Designing a two-helix minibinder against a BlaI/MecI/CopY family regulator

The surface this binder covers is built mostly from helices of the target, with a few loop residues at its edges. Leucines, phenylalanines and alanines make much of it greasy, while aspartates and glutamates give it patches of negative charge. The target is a BlaI/MecI/CopY family transcriptional regulator from Erysipelotrichaceae, and the binder is a 77-residue minibinder made of two helices joined by a loop. Every structure and every effect on binding described here is computed, not measured in a lab.

Target sequence: MNHSLSNAEIKIAEIVWEHPGISSMETVRLCAEKFGWKKSTVFTLIRRMSQKKLLLSLDHCLEMTISRQKYLDEMASEVIQDDFSGSLPLFLTSFMRANTLTEAEVKELKKLISDYPGKEEHDG

Starting binder sequence: MSEADRREARRLQRQRRRVFRQALRLLRQAPRALARVRREGSFEALDELKRLVKEINALARRMEELVARWEAVMARS

Here is the predicted structure of the unmutated complex.
Amino acid sequence: MNHSLSNAEIKIAEIVWEHPGISSMETVRLCAEKFGWKKSTVFTLIRRMSQKKLLLSLDHCLEMTISRQKYLDEMASEVIQDDFSGSLPLFLTSFMRANTLTEAEVKELKKLISDYPGKEEHDG
Amino acid sequence: MSEADRREARRLQRQRRRVFRQALRLLRQAPRALARVRREGSFEALDELKRLVKEINALARRMEELVARWEAVMARS
Repeated sequence: MNHSLSNAEIKIAEIVWEHPGISSMETVRLCAEKFGWKKSTVFTLIRRMSQKKLLLSLDHCLEMTISRQKYLDEMASEVIQDDFSGSLPLFLTSFMRANTLTEAEVKELKKLISDYPGKEEHDG
Repeated sequence: MSEADRREARRLQRQRRRVFRQALRLLRQAPRALARVRREGSFEALDELKRLVKEINALARRMEELVARWEAVMARS
């Protein structure tokens, strides 16, 4: 299940992260000023963000359920984990099938694997 | 195998090594790009990391293609 914010939703999220507790109507006003968006567009996006459990609306006030930095950290970790699951193994397998690696290339690959960042999960 | 096949095989080998070196350059950048996202906390840094991984994926697909073509040349021998 994808829990990421769309580009439009990020624009609302930036407003709410900067102004925790901002009213939904003040958010509509700012989005109209900054992006030319209609009220219906803003409420639709707020509803989608709430369905993803990334935004909470209580007493007409909005707050994000995750800090801006934590959101960015989680998205970056997902990007790197996808790389570990697909592109790096495919690259190594494809190259090694067709070539004998030089000693220098082996040394460099060992260092890259050792230094490559990954999530704490060991997904195969 | 024919001389034309040998020339194609050598050309494919040069292309594979070029793709390999390009991929290594991008892979060395990945830890720095991730650290930048965590340090700077910007969506611009996240977008840069995404572009880098997309390029690595494209190079991996290119390598797979070059290997398949090389295998096809070798099978004609």

In the starting model, the binder's F43 sits among the target's I10, W17, Y71 and L72, next to E14 and R68. Its F20 meets the target's F91 and F95, and its R17 pairs with the target's E105. This design is the first baseline, and each candidate below is compared with the best design so far.

1. The first candidate carries S42G/F43H, in the loop and at the start of helix 2. The binding call for S42G/F43H against the target is a large predicted loss, so the baseline stays. In the baseline, S42 only grazes the target's R68 and L72, while F43 is surrounded by I10, E14, W17, R68, Y71 and L72. The model finds no dependable placement for the candidate, so its new contacts can't be read. Histidine is smaller and more polar than phenylalanine, which probably suits this greasy pocket less well, though the pair was not separated.

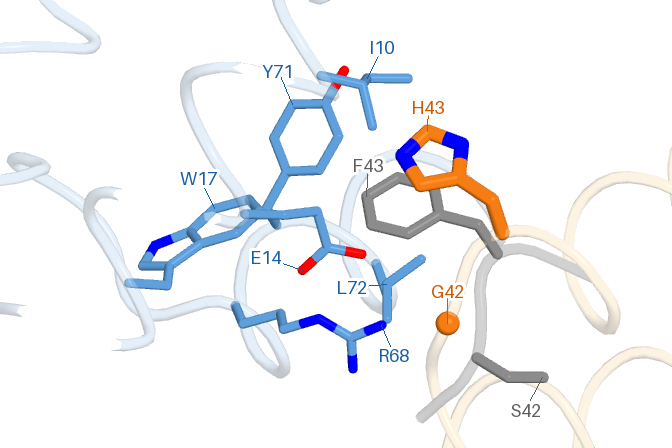
Close-up of S42G/F43H laid onto the earlier design's pose, near the target's I10, E14, W17, R68, Y71 and L72, with the old side chains gray, the new ones orange and the target's residues blue. Only one of the repeated predictions is pictured each time, with dashes for its possible hydrogen bonds; the text goes by what most predictions agree on, which may be fewer bonds.

2. The next candidate is N57D, in helix 2. Following N57D, the binder–target complex shows essentially unchanged predicted binding, and the baseline stays. N57 hydrogen-bonds to the target's S87 and rests against it. D57 keeps the hydrogen bond but brings a negative charge close to the target's D83. The kept bond and the like charges may roughly offset each other.

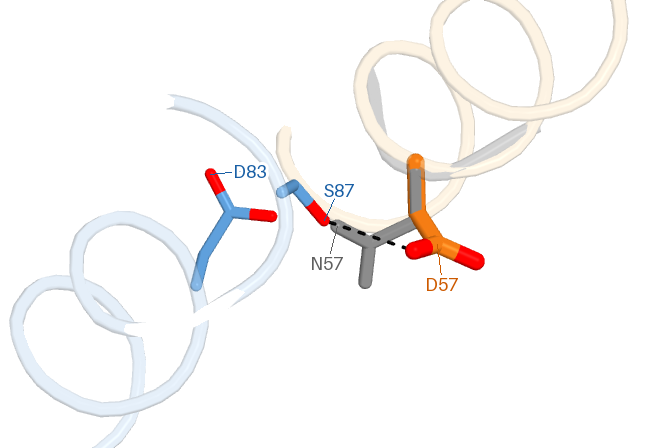
Close-up of N57D near the target's D83 and S87.

3. This candidate changes two helix 2 positions, N57Y/A60V. The N57Y/A60V variant of the binder is predicted to lose affinity, and the baseline stays. Y57 only brushes the target's S87 and no longer hydrogen-bonds to it. V60 keeps A60's contact with the target's F91 and adds L90. The missing hydrogen bond is a plausible cause, but the mutations came together, so neither can be blamed alone.

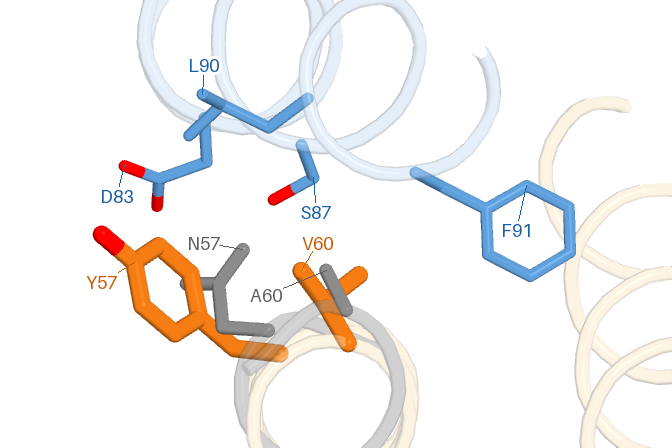
Close-up of N57Y/A60V near the target's D83, S87, L90 and F91.

4. Here the candidate is R16M/V53N, one mutation in each helix. The binding call for R16M/V53N against the target is a predicted gain, and this design becomes the baseline. R16 had a side-chain hydrogen bond to the backbone of the target's A98; M16 gives that up and lies against F95 and A98 instead. N53 keeps V53's contacts with the target's V79 and D83 and adds hydrogen bonds to D82 and D83. A polar amide probably suits this acidic pair better than valine, though the share of each mutation is unknown.

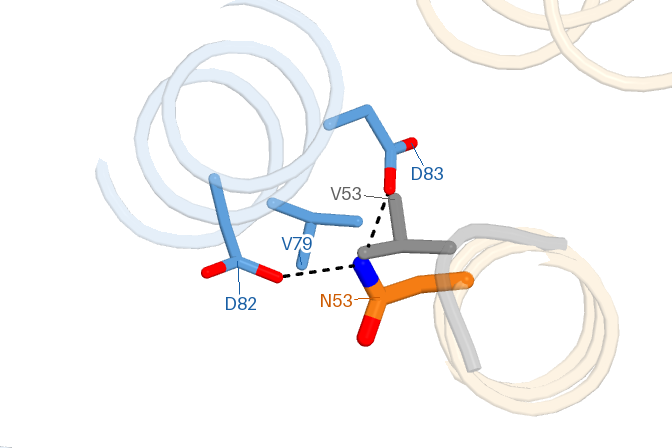
Close-up of V53N near the target's V79, D82 and D83.

5. The fifth candidate is L34F/S42F, in helix 1 and the loop. Following L34F/S42F, the binder–target complex shows impaired predicted binding, and the baseline stays. F34 touches the same target residues as L34 did: A76, I80 and P117. F42 has only slight contact with the target's L72 and loses the light touch on R68. A large greasy side chain with so little to cover may be a poor fit in the loop, but this pair alone can't settle that.

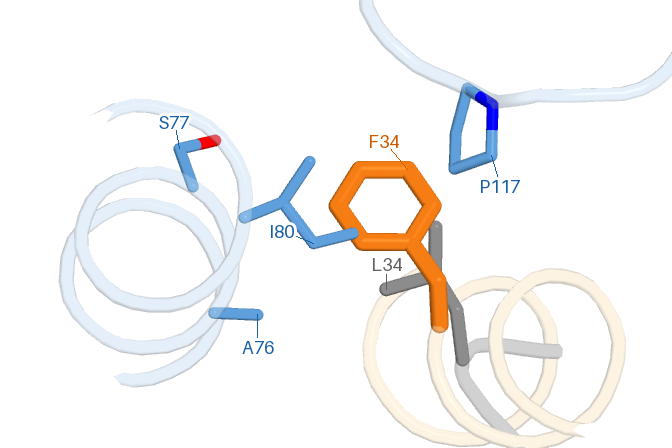
Close-up of L34F in the paired candidate, near the target's A76, S77, I80 and P117.

6. Now L34F is tried alone. The L34F variant of the binder gains affinity, by prediction, and becomes the baseline. Leucine and phenylalanine both contact the target's A76, I80 and P117, so the contact list does not explain the gain; the larger aromatic ring may simply fill this greasy spot better. Set beside the previous candidate, the result points to S42F as the harmful half of that pair.

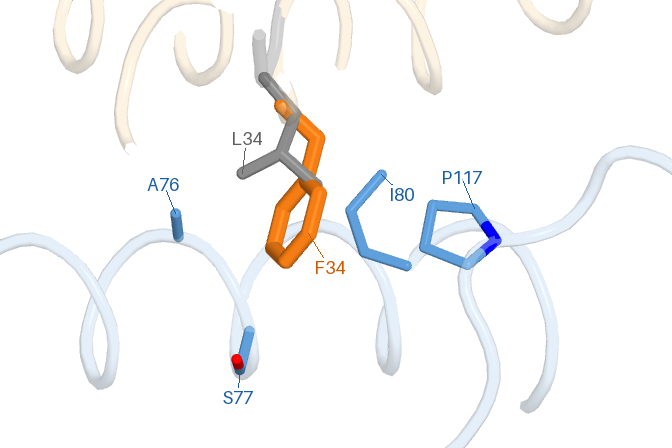
Close-up of L34F as a single mutation, near the target's A76, S77, I80 and P117.

7. This candidate is V19F/F20Y, at neighboring positions in helix 1. The binding call for V19F/F20Y against the target is a predicted loss, so the baseline stays. V19 touches the target's F91, but F19 has no lasting contact. F20 reaches F91, L92, F95, L101, E105 and L109; Y20 keeps only F95, L101 and E105, while its side chain gains a hydrogen bond to the backbone of E105. Tyrosine's polar hydroxyl may sit badly in such a greasy pocket, though V19F could contribute too.

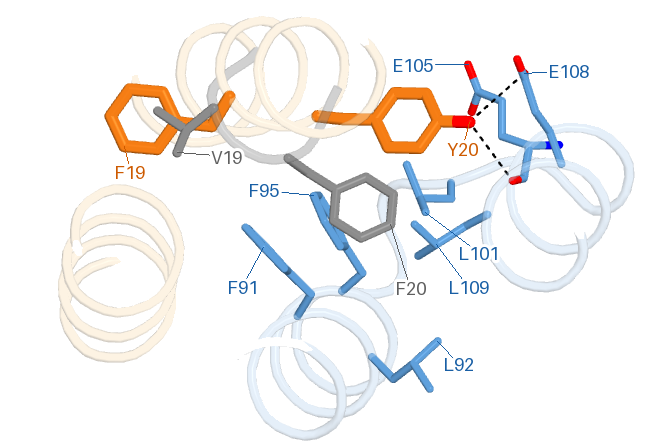
Close-up of V19F/F20Y near the target's F91, L92, F95, L101, E105, E108 and L109.

8. The next candidate is F20H/N57K, one mutation per helix. Following F20H/N57K, the binder–target complex is predicted to bind less well, and the baseline stays. H20 keeps the target's F95, L101 and E105 but loses F91, L92 and L109. K57 gives up the hydrogen bond to the target's S87 and forms a salt bridge with D82. The new charge pair does not rescue the candidate, perhaps because histidine is too small and polar to replace the phenylalanine.

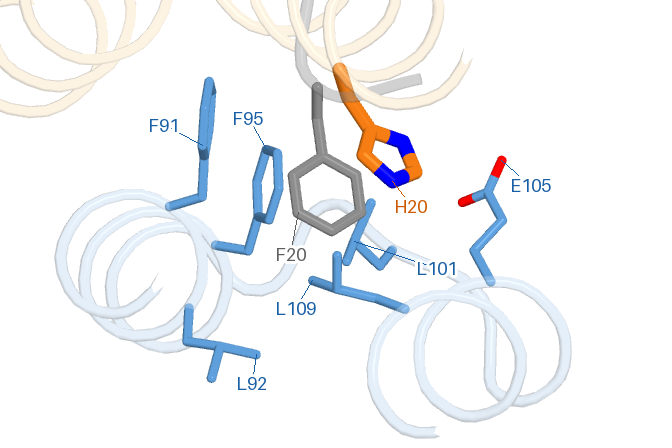
Close-up of F20H near the target's F91, L92, F95, L101, E105 and L109.

9. R28N, in helix 1, is tested alone. The R28N variant of the binder roughly keeps its predicted affinity, and the baseline stays. In the current baseline, R28 rests against the target's L112 and no longer shows the salt bridge to E108 seen in the starting model. N28 only skims E108 and L112. With so little contact at stake, a small effect seems reasonable.

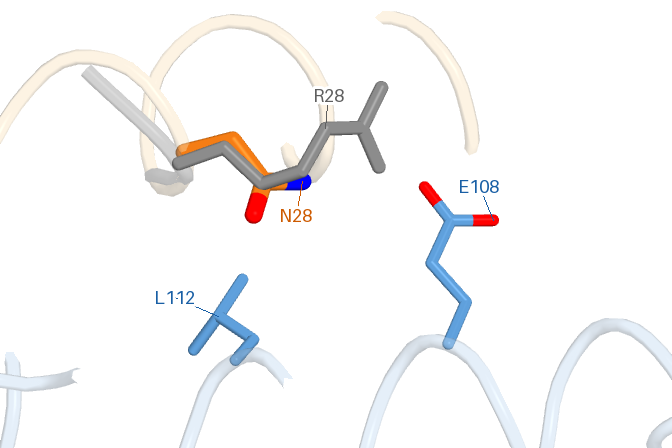
Close-up of R28N near the target's E108 and L112.

10. L27F is another single mutation in helix 1. The binding call for L27F against the target is no real change, again as a prediction, and the baseline stays. L27 touches the target's D83, F84, L88 and L112. F27 keeps D83, L88 and L112, loses F84, and picks up S87 and Y116. Both side chains are greasy, which may be why one can stand in for the other.

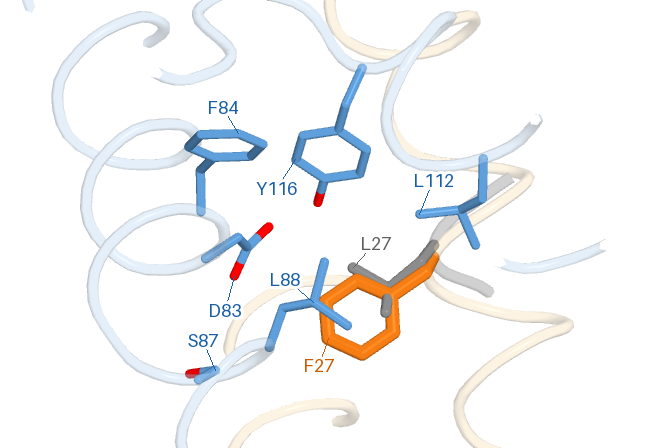
Close-up of L27F near the target's D83, F84, S87, L88, L112 and Y116.

11. The candidate L24I/N53V changes both helices. Following L24I/N53V, the binder–target complex shows impaired predicted binding, and the baseline stays. I24 sits more firmly against the target's E108, L109 and L112 than L24 did. V53 still touches V79 and D83 but loses the hydrogen bonds that N53 makes to D82 and D83. Losing that polar match to two acids is the likelier reason, though L24I isn't ruled out.

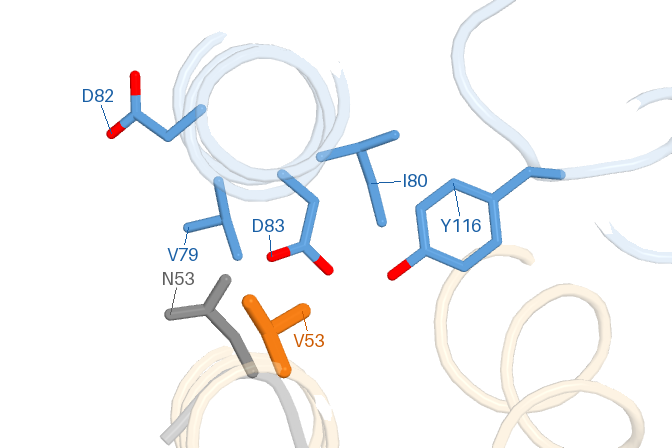
Close-up of N53V near the target's V79, I80, D82, D83 and Y116.

12. R28Q/L49F pairs a helix 1 position with a helix 2 position. The R28Q/L49F variant of the binder is predicted to lose much of its affinity, and the baseline stays. Q28 keeps the target's L112 and gains a hydrogen bond to E108. F49 keeps A76, swaps V79 for I80 and P117, and so moves in on residues that the binder's F34 already uses. Crowding from the bulkier ring is a fair guess, but the pair was not separated.

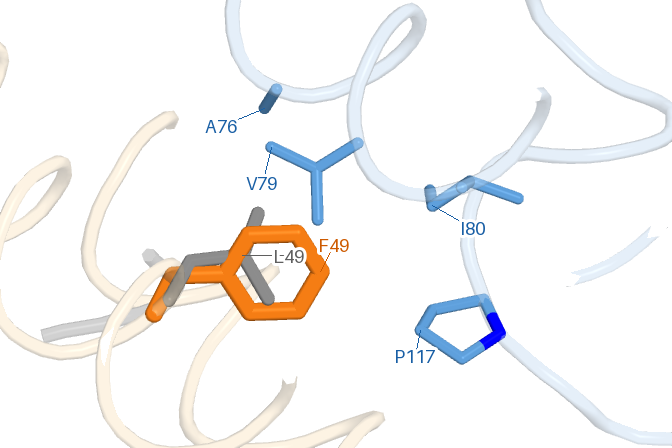
Close-up of L49F near the target's A76, V79, I80 and P117.

13. This candidate is R28I/P31N, both in helix 1. The binding call for R28I/P31N against the target is a predicted gain, and the design becomes the baseline. I28 has only faint contact with the target's E108 and L112. P31 rested against P117; N31 instead touches F84, and its side chain hydrogen-bonds to the backbone of L112. That new bond, which proline's side chain could not make, may explain the gain, though neither mutation was tested alone.

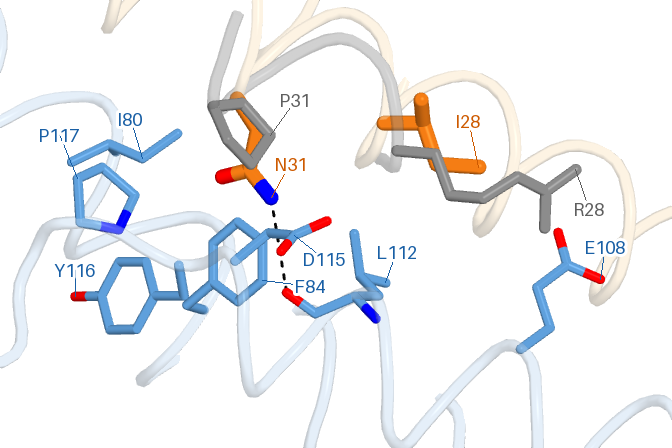
Close-up of R28I/P31N near the target's I80, F84, E108, L112, D115, Y116 and P117.

14. M63F/V67A changes two positions toward the end of helix 2. Following M63F/V67A, the binder–target complex is predicted to bind less well, and the baseline stays. F63 keeps M63's contacts with the target's F91 and F95 and adds S94. A67 is left with a faint touch on S94 and loses R97. Alanine may be too small to cover what valine covered, but the aromatic swap can't be cleared.

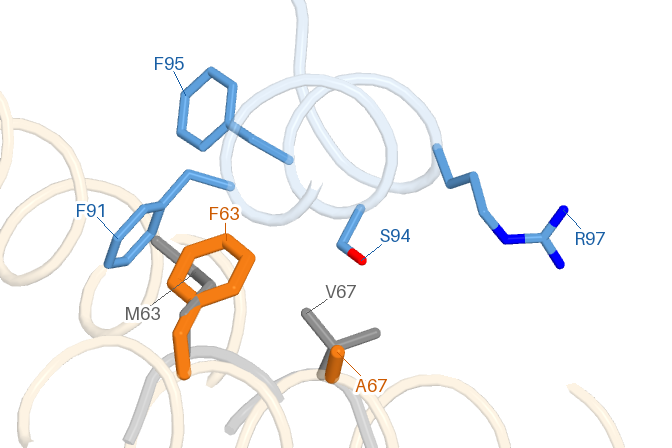
Close-up of M63F/V67A near the target's F91, S94, F95 and R97.

15. A60L/M63W enlarges two side chains in helix 2. The A60L/M63W variant of the binder loses affinity, by a large predicted margin, and the baseline stays. L60 still meets the target's F91, and W63 still meets F91 and F95 while adding S94. The direct contacts therefore don't explain the loss. Too much bulk in a tight space is one possibility.

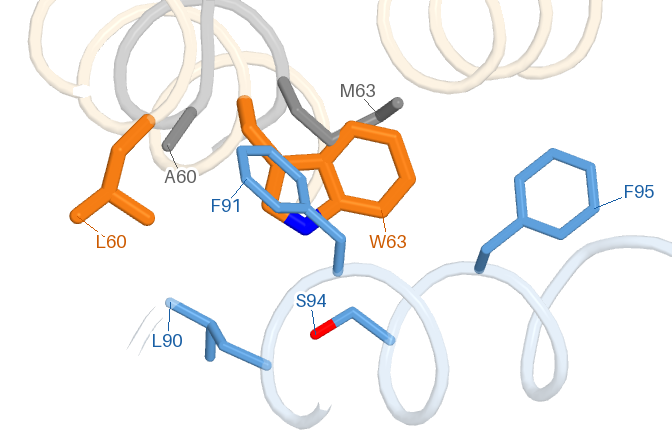
Close-up of A60L/M63W near the target's L90, F91, S94 and F95.

16. L24E, in helix 1, is a single mutation. The binding call for L24E against the target is a large predicted loss, and the baseline stays. L24 sits against the target's E108, while E24 lies against L112. The new negative charge lands in a neighborhood that already holds the target's E105 and E108, so repulsion is a likely reason.

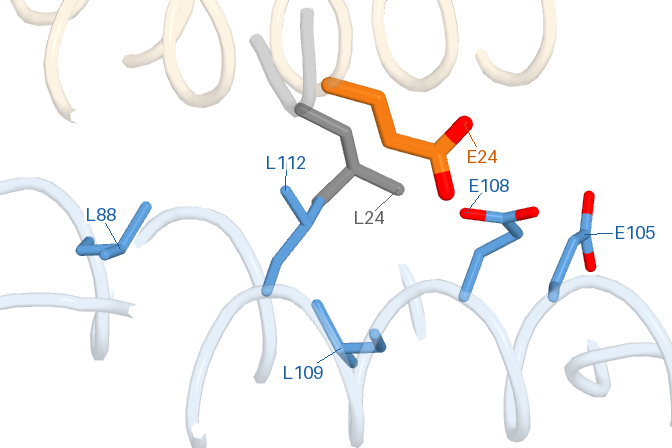
Close-up of L24E near the target's L88, E105, E108, L109 and L112.

17. The candidate A60D/E71G sits entirely in helix 2. Following A60D/E71G, the binder–target complex shows about the same predicted binding, and the baseline stays. D60 keeps A60's contact with the target's F91 and gains a hydrogen bond to S87. G71 has no side chain to replace the salt bridge that E71 makes with R97. A gain and a loss may be canceling, but the pair can't show it.

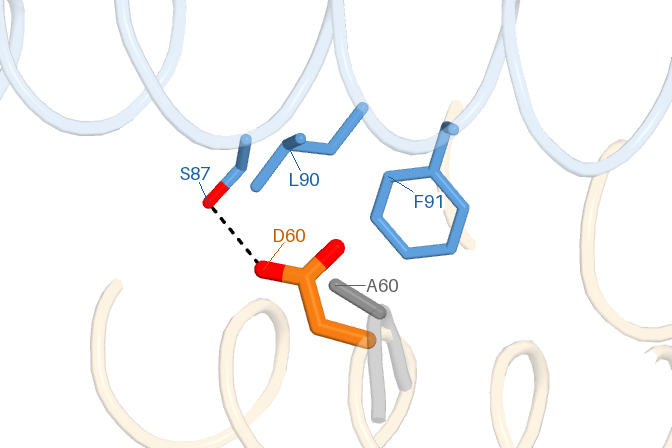
Close-up of A60D near the target's S87, L90 and F91.

18. Q13I/V37Y places both mutations in helix 1. The Q13I/V37Y variant of the binder is predicted to lose a great deal of affinity, and the baseline stays. I13 touches the target's A98 but loses the hydrogen bond that Q13's side chain makes to its backbone. Y37 keeps L72 and A76 and adds contacts and hydrogen bonds around D73, while V37's backbone hydrogen bond to Q69 disappears. The new contacts look favorable, so they don't account for so large a loss.

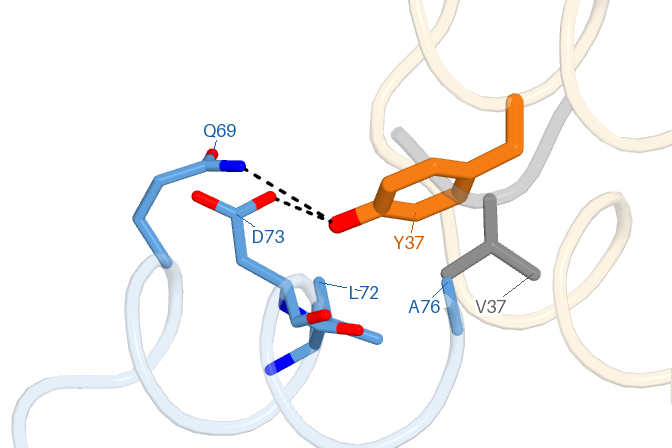
Close-up of V37Y near the target's Q69, L72, D73 and A76.

19. This candidate is R21V/A23V, again in helix 1. The binding call for R21V/A23V against the target is a predicted loss, and the baseline stays. R21 forms a salt bridge with the target's E105, whereas V21 has no lasting contact. V23 meets F91, just as A23 does. The lost charge pair is the clearest difference, though the extra bulk at position 23 may also matter.

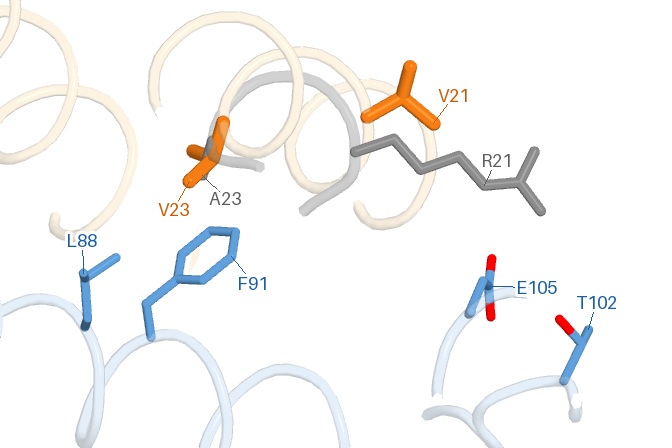
Close-up of R21V/A23V near the target's L88, F91, T102 and E105.

The best design is therefore the one set in trial 13. It carries R16M, R28I, P31N, L34F and V53N, and is predicted to bind far better than the starting design.

Final binder sequence: MSEADRREARRLQRQMRRVFRQALRLLIQANRAFARVRREGSFEALDELKRLNKEINALARRMEELVARWEAVMARS

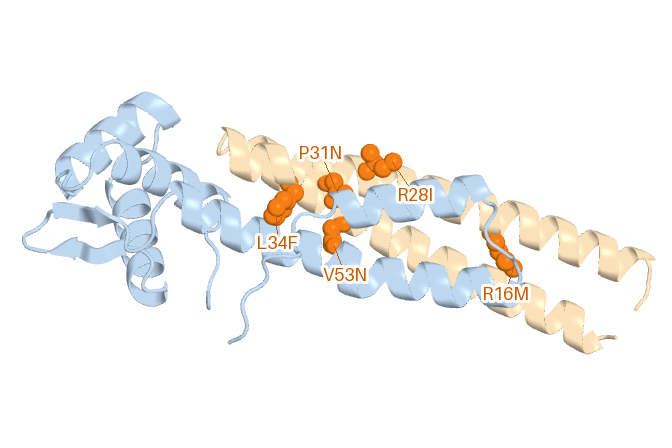
The whole final complex, with the target pale blue, the binder pale orange and the side chains that differ from the start shown as orange spheres.

What this target wants from a binder, as far as the predictions go, is a greasy core with polar groups placed to match its acids and exposed backbone. In helix 1, position 20 favors phenylalanine against the target's F91, L92, F95 and L101; tyrosine and histidine both appeared in losing pairs. Position 34 favors phenylalanine over leucine beside A76, I80 and P117, a result tested alone. Position 27 accepts leucine or phenylalanine. Position 24 should stay greasy and, above all, should not carry a negative charge near E105 and E108.

The polar positions need more exact chemistry. Asparagine at 53 fits D82 and D83, and valine there was in the weaker design both times. Asparagine at 31 probably helps through the backbone of L112. At 57, asparagine and aspartate both keep the hydrogen bond to S87 and are predicted to perform alike, while tyrosine and lysine came with losses. Arginine at 21 is worth keeping for E105. Position 28 looks tolerant: asparagine changes little, and isoleucine is part of a winning pair.

In helix 2, the predictions favor keeping F43 in its pocket, L49 beside A76 and V79, and M63 against F91 and F95, although their replacements were only tested in pairs. Larger greasy side chains at 60 came with losses, while aspartate was tolerated in its pair. In the loop, phenylalanine at 42 is best avoided. The broader lesson is that added contacts are not enough: several candidates gained them and were still predicted to bind less well.